The target is a bacterial molybdopterin synthase sulfur carrier subunit, a small protein that delivers sulfur during molybdenum cofactor biosynthesis.

Target sequence: MTQLNLLGPAREAAGIGRVEVSGETVGEILDAAAERYGTEFARVLARSQVWVNSEPASRDSRVGPQDEVSVLPPVSGGCAEEPSVRSSIA

The site is a mostly helical surface, bound here by a nanobody through its three complementarity-determining regions (CDRs).

Starting nanobody: EVQLVESGGGLVQAGGSLRLSCAASGFLILFARMGWYRQAPGKQRVVVASISSSGGTYYPDSVKGRFTISRDNAKNTVYLQMNSLKPEDTAVYYCAKHSAFFSGKIHWGQGTQVTVSS

The two are predicted to dock like this:
């Protein structure tokens, strides 16, 4: 089990900020998370940076139980990710 | 809500080529292992191509060098290019989405018939 840290829009889409996920590579961790948390989360993930510990990582990067995988969605330059479309009337 | 819709099957003469397409919805193929399977009458459904979310591919020896799986993540579509077709390639071909877990469920498309005449 590897710790997955979900930040910003990824946290909002998943409904959780920290979770343990099984996988031997970053790619396996991300695939499991996308399946678990659904298509909205997967779209956020698709535009996010992914780090292992404190360094950018590829999907082939191997991970162990002492590693942390972090999902870092685009920040304020990308924070117009969903303009407010809600009216005061639902 | 996972849906897989195959197209591109048909009748082709031996030595010919076909390209199958699988349009996926309800998930992103970017984060999934996708595959092509085939089932001939009276036989078990068997894998003929697989592609991981990282792009790694697998082919059994019976089709290696003749079949190529590929994907277009922007179109959420998986392809199977089948070259040098033989009568023994005649089967229903299925697109498949694998669970992220080894023991997990496979989602299947409806299948598309490929018939190779001699």
């Amino acid at each position: 089990m590897t710790q997955l840290n979900l930040l910003g829009p990824a946290r909002e889409a998943a409904g959780i900020g920290r979770v343990e996920v099984s996988g031997e590579t970053v790619g396996e961790i991300l695939d499991a998370a996308a399946e678990r948390y659904g298509t909205e989360f997967a779209r956020v993930l698709a535009r996010s940076q992914v780090w292992v510990n404190s360094e950018p990582a590829s999907r082939d990067s191997r991970v162990g139980p002492q590693d942390e995988v972090s999902v870092l969605p685009p920040v304020s330059g990308g924070c117009a990710e969903e303009p407010s479309v809600r009216s005061s009337i639902a | 809500e996972v849906q897989l819709v195959e197209s591109g099957g048909g009748l082709v003469q031996a030595g010919g080529s076909l390209r199958l397409s699988c349009a996926a919805s309800g998930f992103l193929i970017l984060f999934a292992r996708m595959g092509w399977y085939r089932q001939a009458p009276g036989k078990q459904r068997v894998v003929v191509a697989s592609i991981s979310s990282s792009g790694g591919t697998y082919y059994p020896d019976s089709v290696k060098g003749r079949f190529t799986i590929s994907r277009d993540n922007a179109k959420n579509t998986v392809y199977l290019q089948m070259n040098s077709l033989k009568p023994e390639d005649t089967a229903v071909y299925y697109c498949a989405k694998h669970s992220a877990f080894f023991s997990g469920k496979i989602h299947w498309g409806q299948g598309t018939q490929v018939t190779v005449s001699s």

On the target, acidic Asp31 and Glu35 lie beside a nonpolar patch formed by Ala34, Ala42, Leu45 and Ala46, with Arg59 and Asp60 in a nearby loop. Numbering is sequential along each chain and follows no antibody scheme. All structures and binding effects below are model predictions, and experiments might show otherwise.

## Round 1: Ala100Asp

Ala100 in CDR3 rests against target Asp31 and Ala32, and its backbone hydrogen-bonds to Glu35. With aspartate here, predicted binding is much weaker than for the start. No reliable pose emerges, but a larger, charged side chain probably fits poorly so close to two target carboxylates.

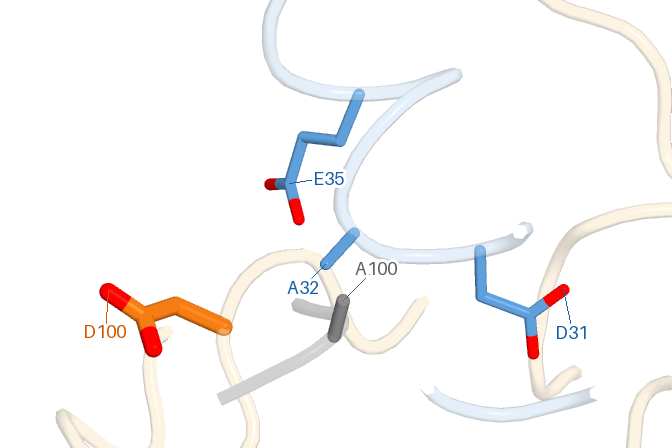
Ala100Asp laid onto the earlier pose, with the old side chain gray, the new one orange and target Asp31, Ala32 and Glu35 blue. Here and below, any dashes link polar atoms that lie close in one sampled model; the text goes by what most predictions agree on, which may be fewer bonds.

## Round 2: Ser53His

Ser53 in CDR2 hydrogen-bonds to target Asp31. The histidine variant ranks far below the start and cannot be placed with confidence. A ring may be too bulky for the space that the small hydroxyl occupies.

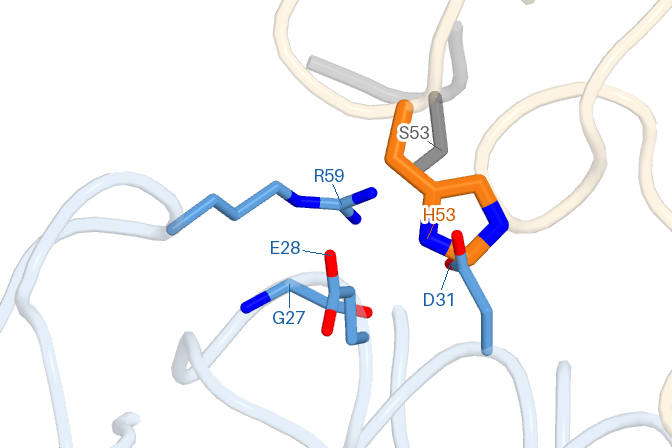
Ser53His laid onto the earlier pose, near target Asp31 and Arg59.

## Round 3: Phe31Tyr

Phe31 in CDR1 covers the target's nonpolar patch and also meets its Leu30, Asp31 and Arg59. Adding a hydroxyl to the ring is predicted to destabilize the complex greatly. The pose is uncertain, so contacts cannot explain the loss.

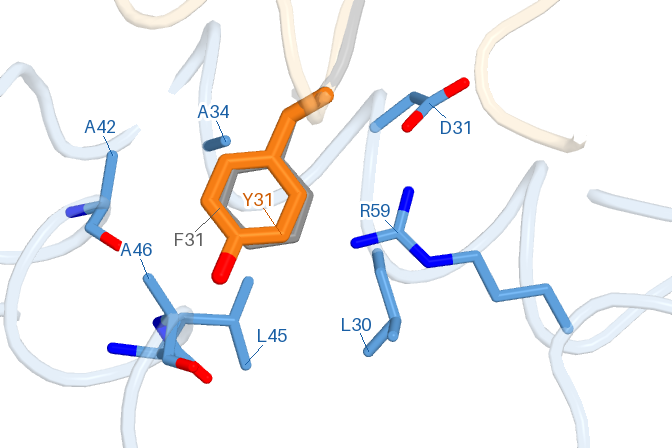
Phe31Tyr laid onto the earlier pose, among target Ala34, Ala42, Leu45 and Ala46.

## Round 4: Phe27Tyr

Phe27 in CDR1 only grazes target Thr39. Tyrosine ranks lower, leaving the start as the running best. The variant has no dependable pose, and so slight an original contact offers little explanation.

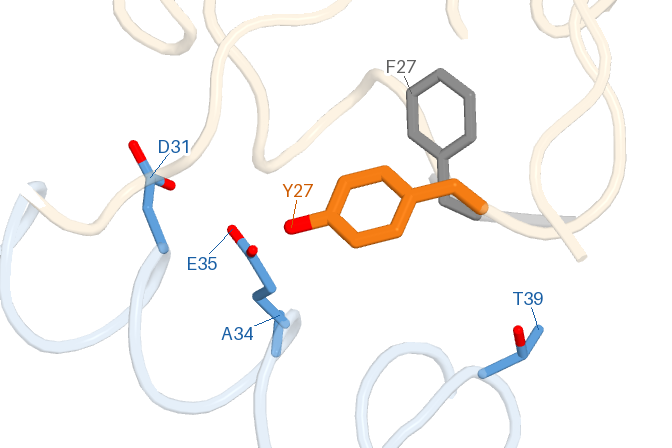
Phe27Tyr with target Glu35 and Thr39.

## Round 5: Leu30Ile/Phe31Leu

Binder Leu30 lies against target Ala46, next to the Phe31 ring on the nonpolar patch. Predicted binding is much weaker after the double substitution, and no pose is well defined. Leucine may cover the patch less fully than an aromatic ring, although the two effects cannot be separated.

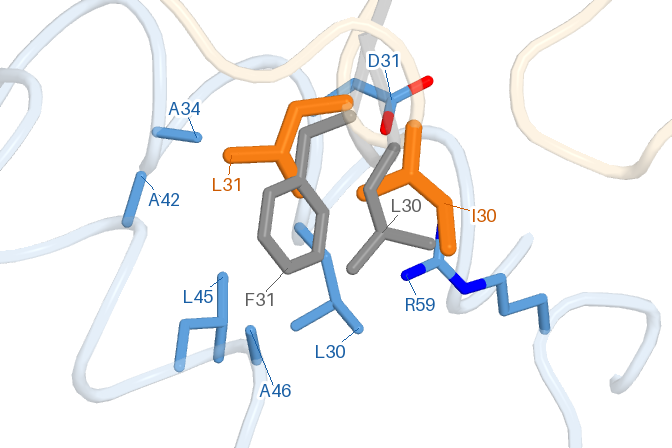
Leu30Ile/Phe31Leu laid onto the earlier pose, facing target Ala42, Leu45 and Ala46.

## Round 6: Ser103Pro

Ser103 in CDR3 makes no lasting contact with the target. The proline variant ranks far higher and becomes the running best. Proline makes no steady contact either, but the backbone of binder Phe101 gains a hydrogen bond to target Glu35, while binder Phe31 loses contact with target Leu30. Because proline restricts backbone rotation, it may hold CDR3 in a shape suited to the site.

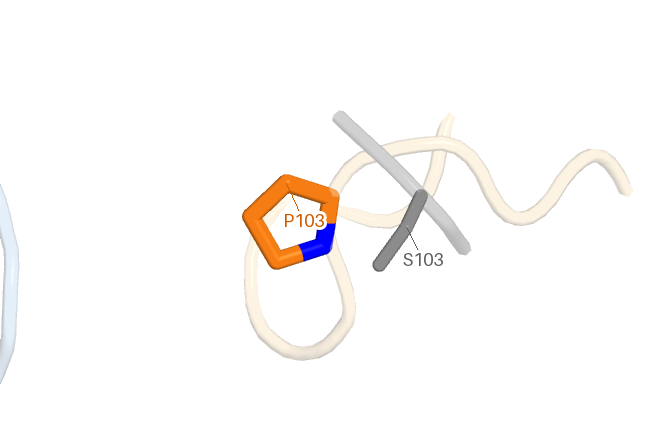
Ser103Pro, with no target residue near enough to draw.

## Round 7: Arg33Lys/Phe102Asp

Neither Arg33 in CDR1 nor Phe102 in CDR3 consistently touches the target. Together the substitutions are predicted to stabilize the complex, and both are carried forward. Lys33 still has no steady contact, and Asp102 merely brushes target Glu35. The contacts do not explain the gain, and neither substitution can be credited alone.

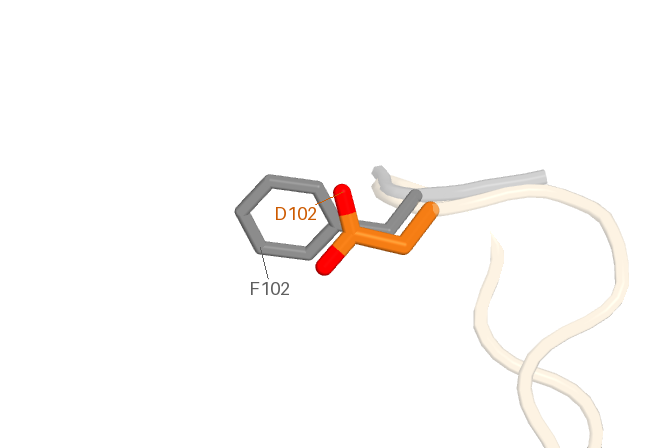
Phe102Asp, with no target residue near enough to draw.

## Round 8: Leu30Gln/Ala100Lys

Binder Leu30 contacts target Ala46, while binder Ala100 sits against target Asp31 and Ala32. Replacing both makes predicted binding much weaker than for the running best. Gln30 scarcely reaches Ala46, whereas Lys100 keeps alanine's contacts, including the backbone bond to target Glu35, but gains no salt bridge. Lost nonpolar packing is a plausible cause, though lysine's bulk may contribute.

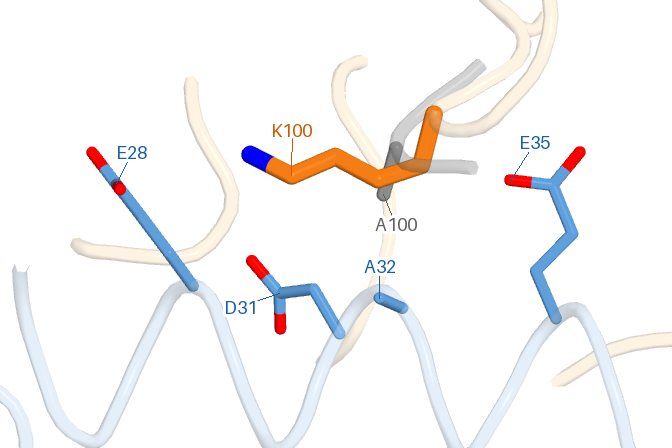
Ala100Lys with target Glu28, Asp31, Ala32 and Glu35.

## Round 9: Leu28Asn

Leu28 in CDR1 nestles against target Ala42 and Arg43. The asparagine variant ranks far lower. The nanobody adopts a different pose, in which Asn28 has no stable target contact, suggesting that the nonpolar leucine helps anchor CDR1.

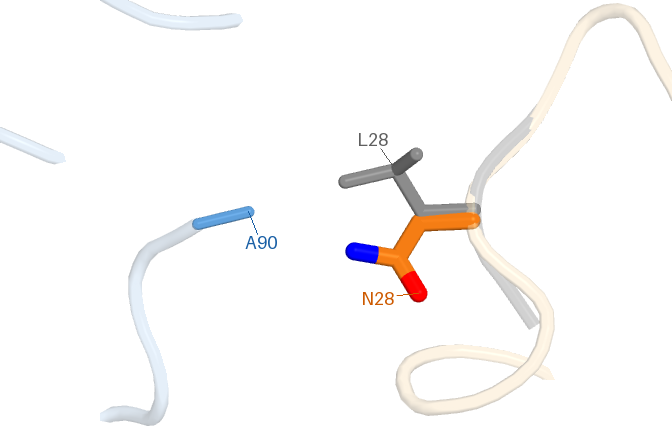
Leu28Asn with the old binder laid onto the new pose, showing target Ala90.

## Round 10: Phe31Tyr

In the running best, binder Phe31 contacts target Asp31 and the four residues of the nonpolar patch. This time tyrosine leaves predicted binding about the same, and phenylalanine is retained. Tyr31 preserves the packing and hydrogen-bonds to the backbone of target Ala46, while binder Ser54 gains a hydrogen bond to target Arg59. The contrast with round 3 suggests that tolerance of the hydroxyl depends on the rest of the binder.

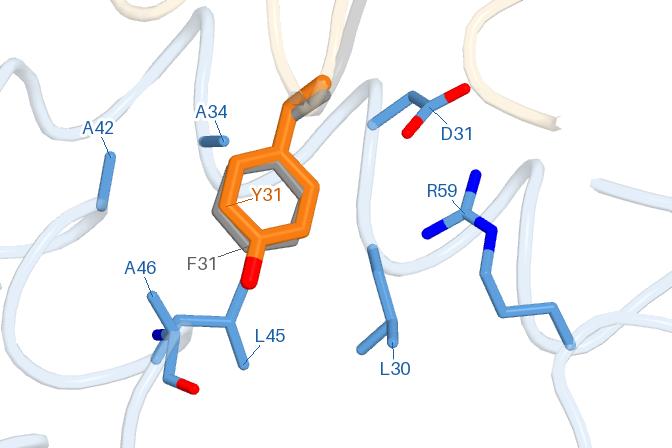
Phe31Tyr among target Asp31, Ala34, Ala42, Leu45 and Ala46.

## Round 11: Ser53Asn

Binder Ser53 hydrogen-bonds to target Asp31 and also makes a backbone hydrogen bond with Arg59. Asparagine is predicted to destabilize the complex severely. It keeps a bond to Asp31 and presses against that residue and target Gly27, but the Arg59 bond disappears; binder Ser54 gains one to target Asp60. As with histidine, the likely difficulty is size.

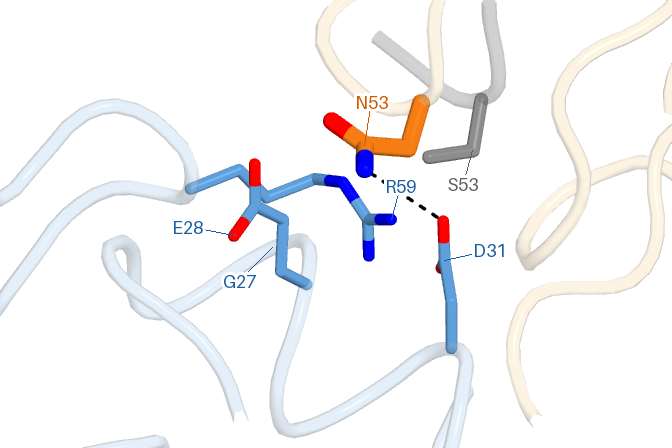
Ser53Asn with target Gly27, Asp31 and Arg59.

## Round 12: Leu30Gly/Ser54Asp

Binder Leu30 leans on target Ala46, and Ser54 in CDR2 lightly touches target Arg59 and Asp60. The double variant ranks far below the running best. Gly30 loses the contact, while Asp54 forms a salt bridge with Arg59 but lies close to the like-charged Asp60. Lost packing, repulsion or both may outweigh the new bridge.

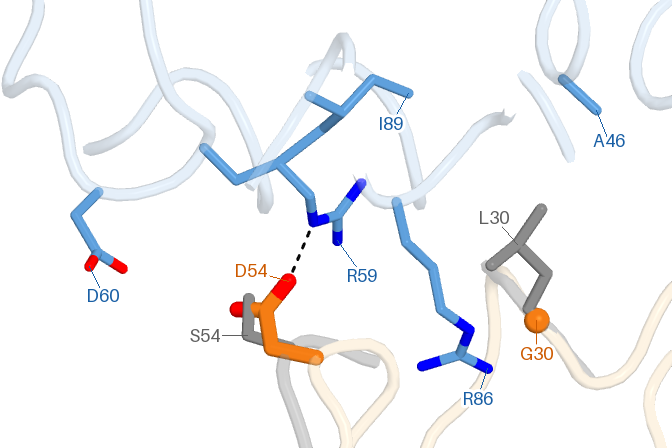
Leu30Gly/Ser54Asp with target Ala46, Arg59 and Asp60.

## Round 13: Phe101Ile

Phe101 in CDR3 lies along target Glu35 and Arg36, with a backbone hydrogen bond to Glu35. Predicted binding is stronger with isoleucine, which joins the running best. Ile101 lacks that hydrogen bond but keeps both packing contacts and adds target Ala32. Its compact, branched side chain probably fits the helix surface more closely.

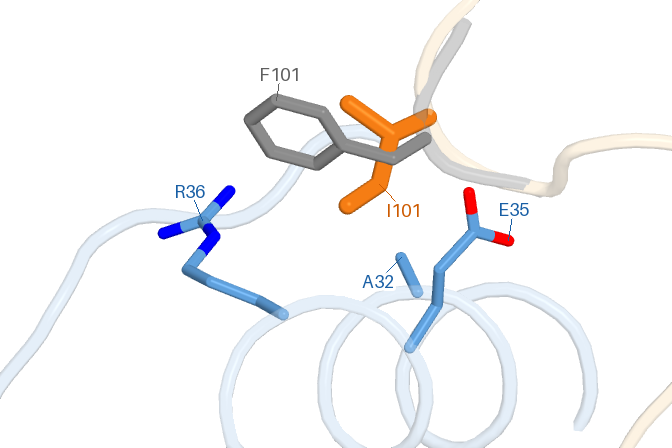
Phe101Ile with target Ala32, Glu35 and Arg36.

## Round 14: Leu28Asp/Leu30Asp

These two CDR1 leucines cover target Ala42, Arg43 and Ala46. With two aspartates, predicted binding is far weaker and no trustworthy pose is found. Carboxylates are costly to remove from water, and the target's alanines would offer little in return, even with Arg43 nearby.

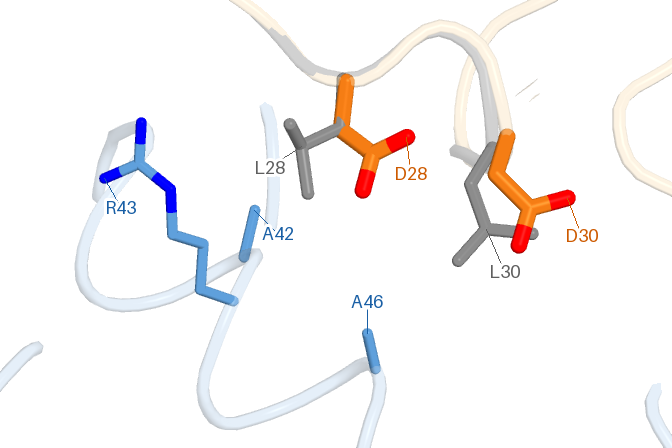
Leu28Asp/Leu30Asp laid onto the earlier pose, facing target Ala42, Arg43 and Ala46.

## Round 15: Gly56Thr

Gly56 in CDR2 has no persistent target contact. Threonine ranks about level with the running best and is not adopted. It also stays clear of the target, which probably explains the tolerance.

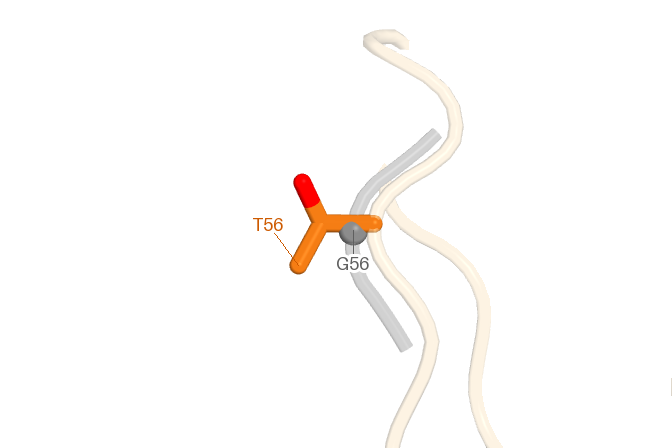
Gly56Thr, with no target residue near enough to draw.

## Round 16: Ala32Ser

The binder's Ala32, in CDR1, just reaches target Asp31. Predicted binding is essentially unchanged with serine, so alanine stays. The contact remains marginal, and the added hydroxyl apparently contributes little.

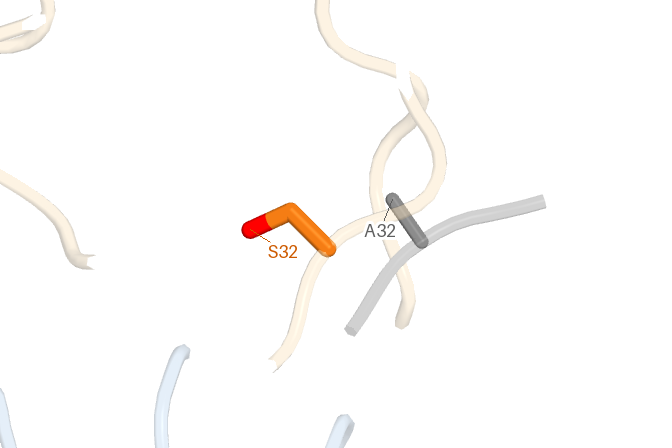
Binder Ala32Ser beside target Asp31.

## Round 17: Ser99Asp

Ser99 in CDR3 hydrogen-bonds to target Glu35. The aspartate variant ranks about the same, and serine is kept. Asp99 rests against Glu35 despite their like charges, and binder Ala100 loses contact with target Ala32. These changes look unfavorable, so the contacts do not account for the neutral result.

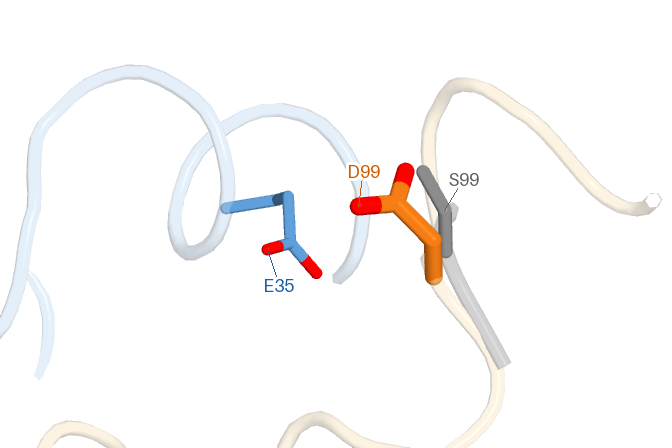
Ser99Asp beside target Glu35.

## Round 18: Phe31Lys/Ser54Tyr

Binder Phe31 occupies the nonpolar patch, and Ser54 hydrogen-bonds to target Arg59. The pair of substitutions is predicted to destabilize the complex greatly, leaving the pose unresolved. Putting a charge on the patch in place of a ring is a likely cause, but the bulky Tyr54 could also matter.

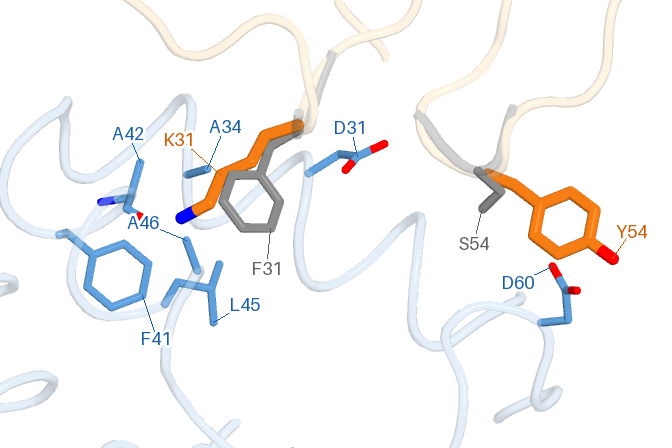
Phe31Lys/Ser54Tyr laid onto the earlier pose, near target Ala42, Leu45, Ala46 and Asp60.

## What the target wants from a binder

The best design carries Arg33Lys/Phe101Ile/Phe102Asp/Ser103Pro. It ranks far higher than the start, and its interface is predicted with confidence.

Final nanobody: EVQLVESGGGLVQAGGSLRLSCAASGFLILFAKMGWYRQAPGKQRVVVASISSSGGTYYPDSVKGRFTISRDNAKNTVYLQMNSLKPEDTAVYYCAKHSAIDPGKIHWGQGTQVTVSS

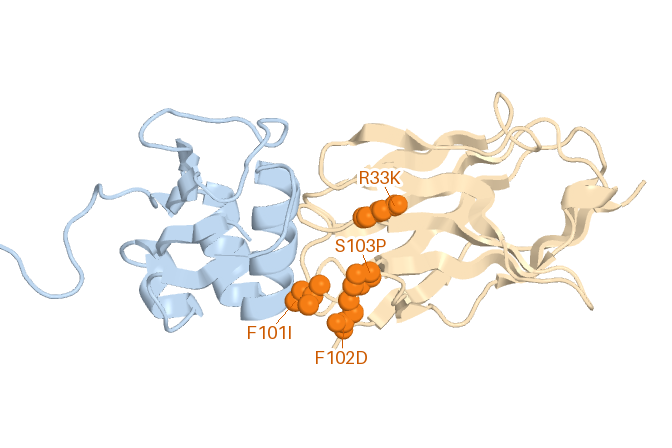
The final complex, with the target pale blue, the binder pale orange and side chains that differ from the start as orange spheres.

The predictions favor a nonpolar CDR1 surface, with Leu28 against target Ala42 and Arg43, Leu30 against target Ala46, and an aromatic ring at position 31 over the nonpolar patch. Phenylalanine is the safer ring, since tyrosine is tolerated in only one of two backgrounds. In CDR2, they favor small hydrogen-bonding residues, with Ser53 meeting target Asp31 and both Ser53 and Ser54 meeting target Arg59.

CDR3 surrounds target Glu35 with a salt bridge from Lys97, which is never varied, and hydrogen bonds from Ser99 and the Ala100 backbone. The favored loop has a small alanine at 100, a branched nonpolar isoleucine at 101 and proline at 103, the last probably acting through loop shape. Lys33 and Asp102 are supported only as a pair, while binder positions 32, 56 and 99 each tolerate the one alternative tried.

The predictions argue against larger residues at binder position 53, charged residues at 100, polar replacements for the CDR1 leucines and loss of the ring at 31, although the evidence for position 30, for lysine at 100 and for ring loss comes only from paired substitutions.